Side-chain replacements in a minibinder against a DUF721 domain-containing protein

The target is a DUF721 domain-containing protein from Hydrocarboniphaga.

Target sequence: MHDDAVSLIGTLRQQPHPLRDLIERAERISALDNALRQWTQEPWFQSIRLANIRGDTVVLFASNAAALVPLRYRQQELLSFLRDSLKLSCTRLETKVRLSVNRRFTRV

Starting binder sequence: MSEEEKEKRLEEAVEILMRLIEKIAKSGESIDIYLIYVLYDLLIDEAAEYGPAKKRRLKRRIDKALEEIEREAQ

Here is the predicted structure of the unmutated complex.
Amino acid sequence: MHDDAVSLIGTLRQQPHPLRDLIERAERISALDNALRQWTQEPWFQSIRLANIRGDTVVLFASNAAALVPLRYRQQELLSFLRDSLKLSCTRLETKVRLSVNRRFTRV
Amino acid sequence: MSEEEKEKRLEEAVEILMRLIEKIAKSGESIDIYLIYVLYDLLIDEAAEYGPAKKRRLKRRIDKALEEIEREAQ
Repeated sequence: MHDDAVSLIGTLRQQPHPLRDLIERAERISALDNALRQWTQEPWFQSIRLANIRGDTVVLFASNAAALVPLRYRQQELLSFLRDSLKLSCTRLETKVRLSVNRRFTRV
Repeated sequence: MSEEEKEKRLEEAVEILMRLIEKIAKSGESIDIYLIYVLYDLLIDEAAEYGPAKKRRLKRRIDKALEEIEREAQ
């Protein structure tokens, strides 16, 4: 195998193409998700990833439904962190369950 | 850019994403699938601007490819 997904992503970022603007936006979302890791070290939060920012709504992926319980209890605390530390103009959270969002394939 | 050209760019972006998903599924590469889900959600949001039928059709295509990844990751 001569091309891999990492190489394809890199190529798409460097050339004009229909997906480039979306890749750039996805990378910005990923950078904010990395900063989001600073909010808490509690294990359940490892199941929560930033999915999108739509106006005043921050959209989150949850890799399992169990994480939604502690997320609901601490929702206002997270919104304050997003506003104060990440400087987002957000007042609402929305959650989407994506069971595979934290998986990585392993090379043999 | 015309509305027809914007729609063609959306179709091309979907095709590229499907090729990326296919490479991940076939190669077994260590890659963070998180970015794939972010891109998917962004593309579906854009597809909704062309009506619910277009959104459903494009979503169905990408969902089928993602099911292959999820099955092989088991």

All structures and outcomes described here are computed predictions, and none has been measured.

The first round applies I16A and E70N to the starting binder. I16, in helix 1, rests against target L12, P18 and L19, while E70, in helix 3, touches target S100. The modelled interface improves, and this variant becomes the incumbent. A16 retains only the L19 contact, whereas N70 forms a hydrogen bond to target R103. That bond may outweigh the lost packing, although neither replacement is tested alone.

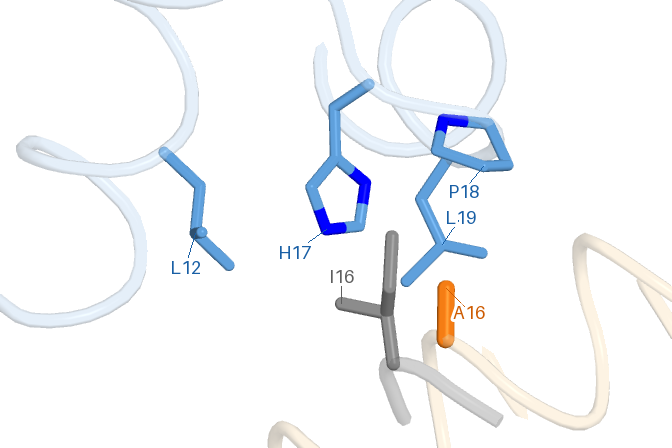
I16A beside target L12, P18 and L19, with the old side chain gray, the new one orange and target residues blue. The close-ups each come from a single predicted structure, whose polar contacts are dashed; the description keeps to bonds found in a majority of the models.

Round two combines I33M and D41E in helix 2 with A73M in helix 3. I33 touches target F105, D41 lies against target F61 and forms salt bridges with K96 and R98, and A73 grazes target R103. The combination is expected to enhance affinity and is carried forward. Both methionines contact target R103 and F105, with backbone hydrogen bonds to R103. E41 reaches target A51 and bridges R54 and K96. Longer side chains plausibly fill these sites better, but the credit cannot be divided.

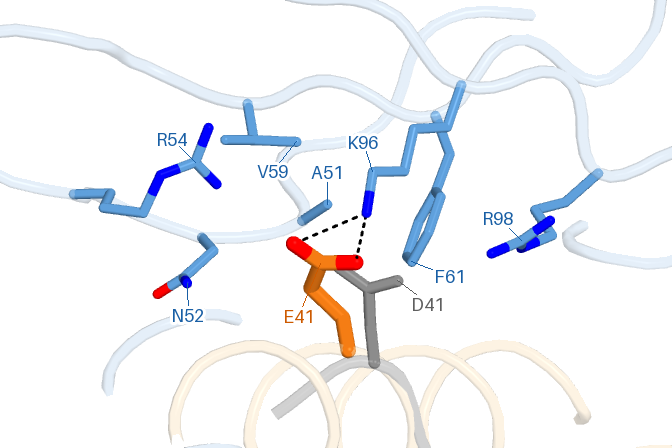
D41E among target A51, R54, F61, K96 and R98.

Round three introduces L17R, K26D and Y34E. In helix 1, L17 touches target L19 and K26 brushes target R107. Y34, in helix 2, nestles among target S30, D33, R49, L50, F61 and V101 and hydrogen-bonds to the L50 backbone. The variant is far inferior by the score, and no reliable binding arrangement emerges. With no new contacts to inspect, one can only suspect the cost of putting charges where leucine and an aromatic ring were packed.

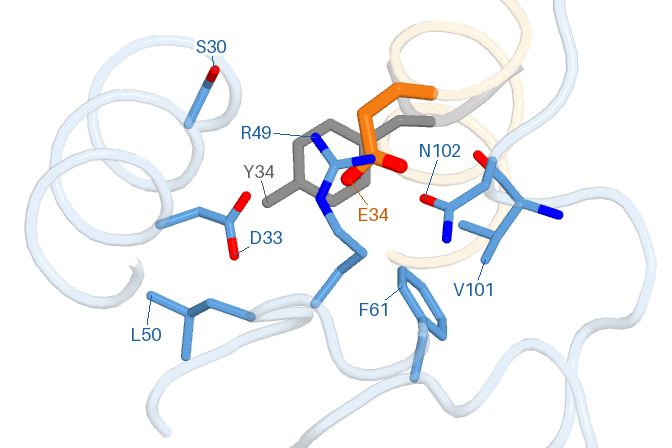
Y34E laid onto the incumbent's pose, near target D33, R49, L50 and F61.

Round four tests S30N and L35M. The binder's S30, in the loop before helix 2, hydrogen-bonds to target R104 and T106, and L35, in helix 2, touches target I9. Predicted affinity is essentially unchanged, so the incumbent stays. N30 still bonds to both partners, and M35 shifts to target A26 and E27. Each new residue appears to do comparable work.

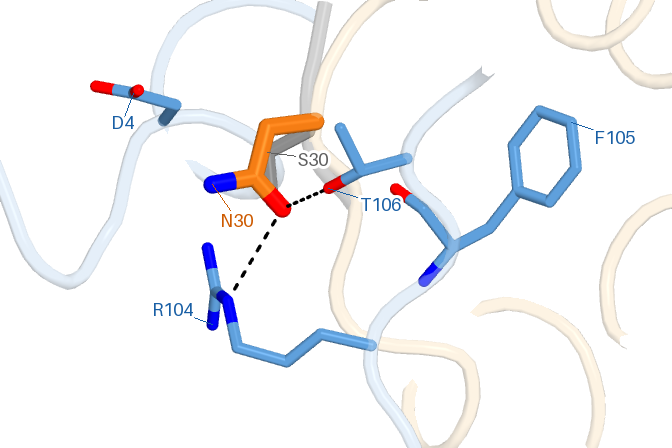
S30N beside target R104 and T106.

Round five joins S30N with I31T and D32S in the same loop. Beside the hydrogen-bonding S30, I31 contacts target I9 and F105 and pairs with the F105 backbone, while D32 skims target V101, R103 and R104. The modelled interface neither improves nor deteriorates appreciably. N30 bonds to target R104, S32 remains peripheral, and T31 loses its packing but keeps the backbone bond, which may be what matters there.

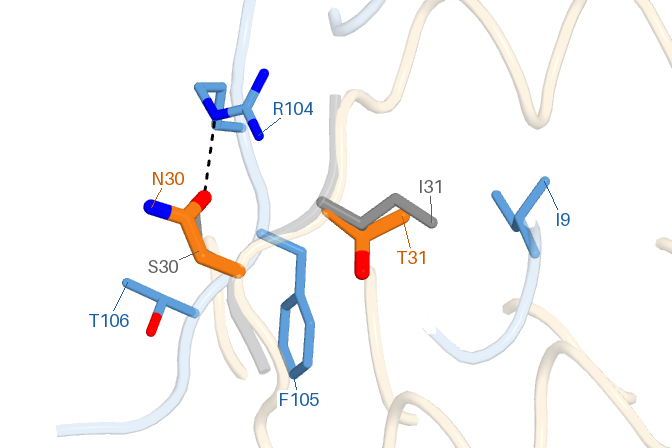
S30N and I31T near target I9, R104, F105 and T106.

In round six, E12P and K23R in helix 1 accompany the reversion E41D. E12 touches target P18, K23 touches target L8, and E41 spans target A51, R54, F61 and K96. This set is expected to reduce affinity and is discarded. P12 and R23 keep their contacts, but D41 loses A51 and trades the R54 salt bridge for one with R98. The shorter acid may be responsible, as may proline's tendency to disrupt a helix.

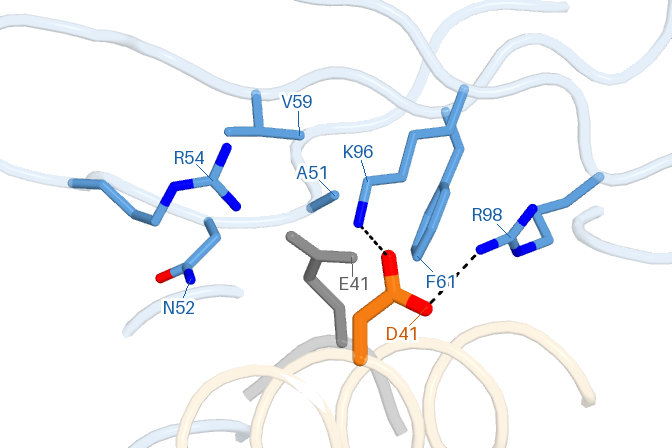
E41D among target A51, R54, K96 and R98.

Round seven pairs K26E, at a position on the fringe of target R107, with I31T, which removes the isoleucine lying against target I9 and F105. By the score, the variant is level with the incumbent. E26 stays marginal, and T31 again preserves only the backbone bond to F105. Neither original side chain seems essential.

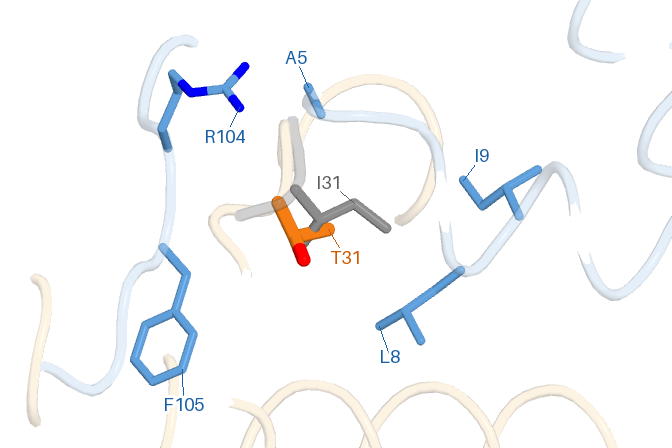
I31T near target I9 and F105.

Round eight makes E12M, S27D and M33E. E12 contacts target P18, the loop residue S27 just reaches target R107, and M33 lies along target R103 and F105. The modelled interface deteriorates sharply. M12 keeps P18 and D27 has no lasting partner. E33 touches target R103, R104 and F105, but loses the backbone bond to R103 and forms no salt bridge. A carboxylate probably suits the F105 ring poorly, though binder E41 also loses target A51 and R54.

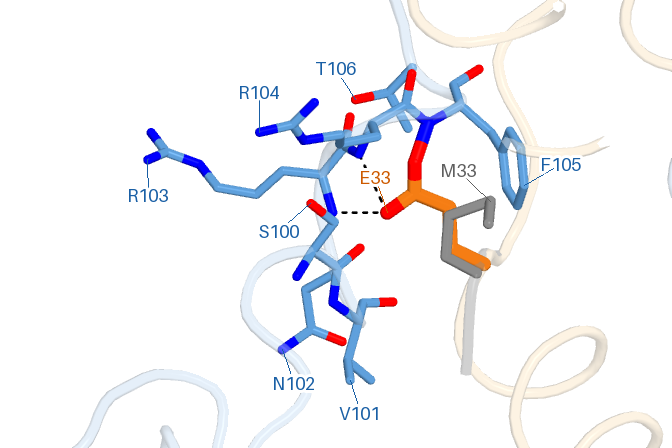
M33E beside target R103, R104 and F105.

Round nine brings L20F and K23V in helix 1 together with Y34I. L20 touches target L8 and L12, K23 also touches L8, and Y34 occupies the site around target L50 and F61. Little change in affinity is expected, and the incumbent stands. F20 keeps both leucines, while V23 disengages. I34 loses the L50 hydrogen bond but retains target R49, F61 and V101. Hydrophobic packing may therefore suffice here, although a new salt bridge from binder D32 to target R104 could be compensating.

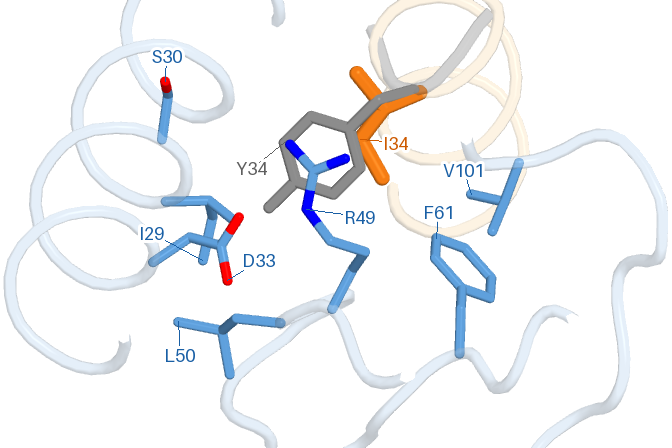
Y34I among target R49, L50, F61 and V101.

Round ten comprises I31V, L35Q and, in helix 3, E72A. I31 and L35 both touch target I9, and I31 and E72 both touch target F105. The score does not separate the variant from the incumbent. V31 keeps only its backbone bond, Q35 still reaches I9, and A72 still meets F105, suggesting modest side-chain demands at all three positions.

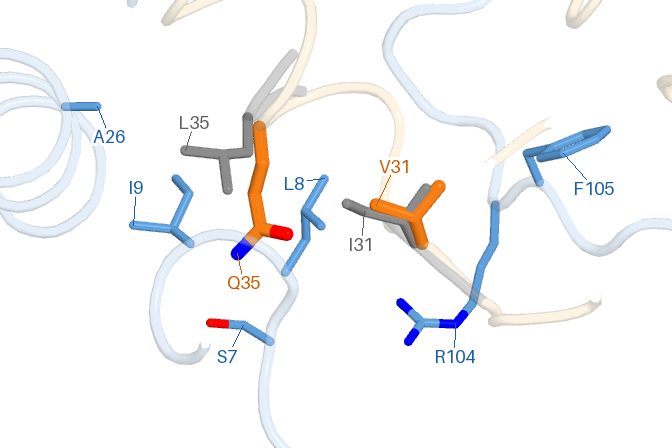
I31V and L35Q near target I9 and F105.

The replacements in round eleven are A16Y, E29F and Y34R. A16 now lies against target P18 and L19, the loop residue E29 lightly contacts target A5 to L8, F105 and T106, and Y34 fills its site beside target R49. A large reduction in affinity is expected. Y16 adds target H17, and F29 remains peripheral. R34 hydrogen-bonds to target S30 but loses D33, L50 and F61 and brings positive charge close to R49. Repulsion and lost packing are likely contributors, consistent with isoleucine being tolerated where both charged residues accompany large losses.

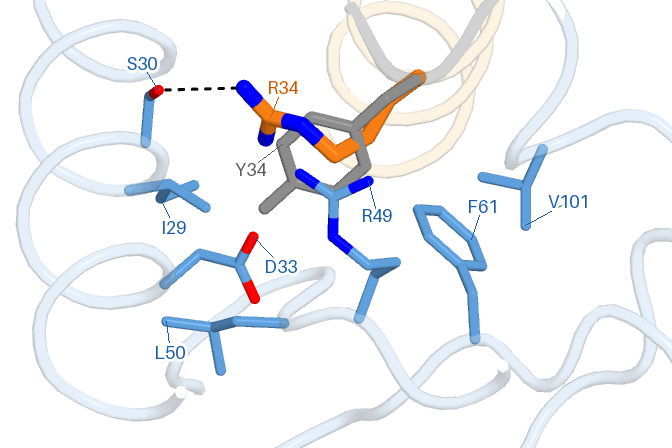
Y34R near target S30, R49, L50 and F61.

Round twelve tries S30D and I31V with L43F in helix 2. The two loop residues engage target R104 to T106, and L43 touches target L22. The result is markedly inferior by the score. D30 gains a salt bridge to target R104, V31 keeps its backbone bond, and F43 reaches target L19 as well as L22, yet binder E41 loses target A51 and R54. Since I31V was tolerated earlier, suspicion falls on the new charge or on the bulky ring, which may displace helix 2.

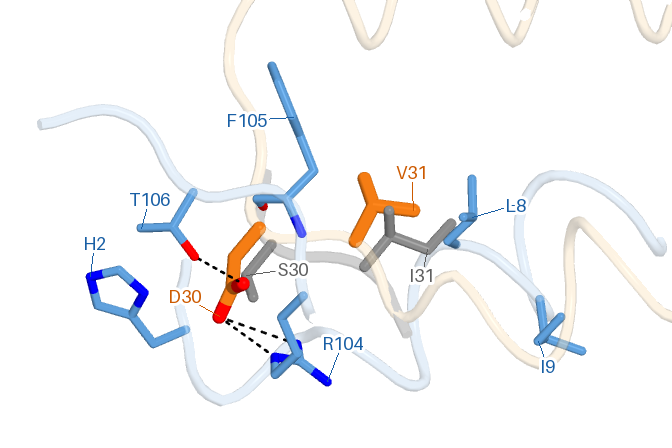
S30D and I31V near target H2, L8, R104, F105 and T106.

Round thirteen combines E12L, I24L and L43Y. E12 touches target P18, I24 in helix 1 touches target F105, and L43 meets target L22. Here the modelled interface deteriorates greatly. L12 loses contact, L24 moves to target L8, and Y43 spans target L19 and L22. Binder A16 also loses target P18 and L19, suggesting that helix 1 has shifted. A second large loss with an aromatic residue at position 43 hints at limited room, without isolating the cause.

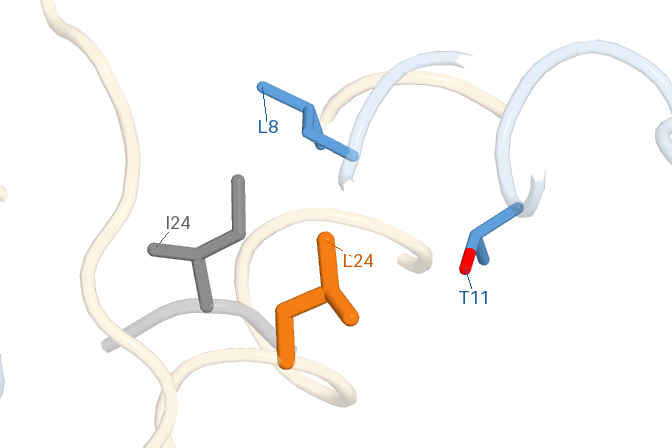
I24L near target L8 and T11, with the old binder laid onto the new pose.

Round fourteen introduces A16I, A25W and E41W. A16 contacts target P18 and L19, the backbone of A25 in helix 1 bonds to target R107, and E41 bridges target R54 and K96. These changes are expected to reduce affinity substantially. I16 touches target L12, H17 and L19, and W25 adds packing against target F105 and R107. W41 lies against target F61, K96 and R98 but cannot form salt bridges. Leaving this basic patch without its acidic partner is a likely cost.

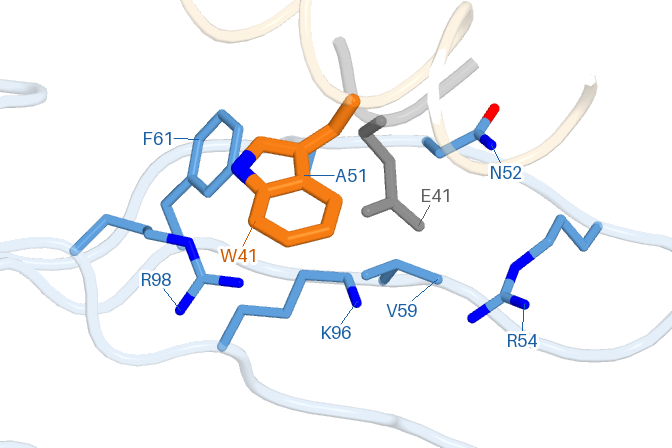
E41W among target R54, F61, K96 and R98.

Round fifteen tests E12R, at the contact with target P18, and S27P, at the edge of target R107. The variant is inferior to the incumbent by the score. R12 still touches P18 and P27 stays peripheral. Binder S30 loses its backbone bond to target R104, but hydrogen bonds appear elsewhere, so the contacts offer no clear explanation.

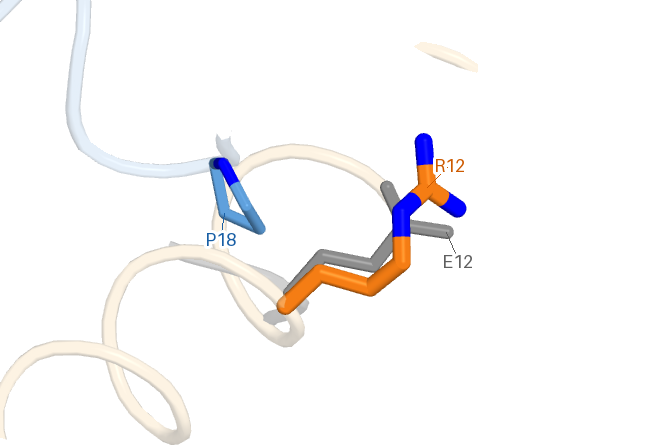
E12R beside target P18.

Round sixteen applies R9A and Y40G. R9, in helix 1, forms a salt bridge with target D21, while Y40, in helix 2, has no persistent target partner. The modelled interface deteriorates. A9 only grazes target P18, G40 remains out of contact, and binder A16, L17 and L20 each lose a target contact. The missing salt bridge may loosen helix 1, and glycine may destabilize helix 2.

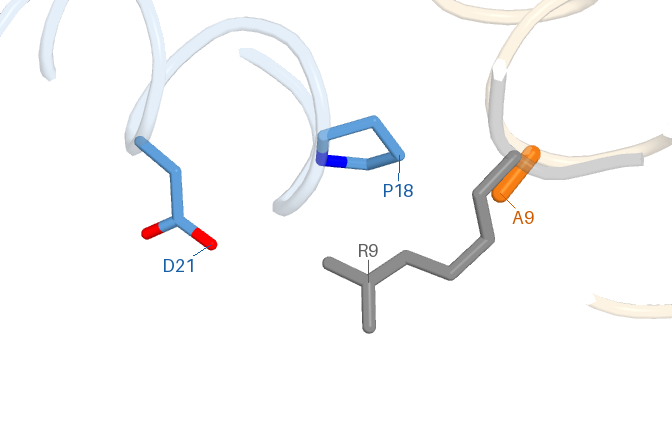
R9A near target P18 and D21.

The best design overall is the incumbent from round two, carrying I16A, I33M, D41E, E70N and A73M. It is far superior to the start by the score, and its interface is predicted with confidence.

Final binder sequence: MSEEEKEKRLEEAVEALMRLIEKIAKSGESIDMYLIYVLYELLIDEAAEYGPAKKRRLKRRIDKALEEINREMQ

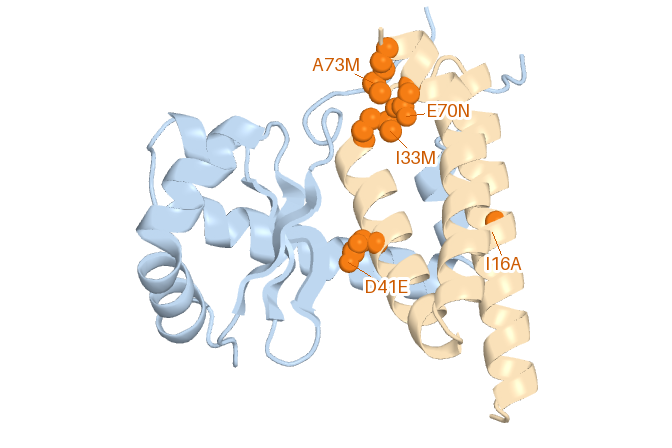
The final complex, with the target pale blue, the binder pale orange and side chains differing from the start as orange spheres.

The predictions favor a binder whose helix 2 carries the interface through hydrophobic packing and well-placed acids. Position 34 suits tyrosine, or apparently isoleucine, against target F61 and V101. Position 41 suits glutamate between target R54 and K96, with binder D45 also pairing with R54. Binder Y37 covers target F61 and V101, and V38, L39 and L42 cover the target helix around L22 and A26, although these four and D45 are never varied.

Around target R103 and F105, the predictions favor methionines at binder positions 33 and 73, a neutral hydrogen-bonding residue at 30, and a backbone bond from 31, whose side chain can vary. In helix 1, they favor alanine at 16, a hydrophobic residue at 20 and arginine at 9 opposite target D21. They disfavor charge at 33 or 34, aspartate at 30, aromatic bulk at 41 or 43, and proline or glycine within the helices. Because every round changes several residues, each of these preferences remains an inference.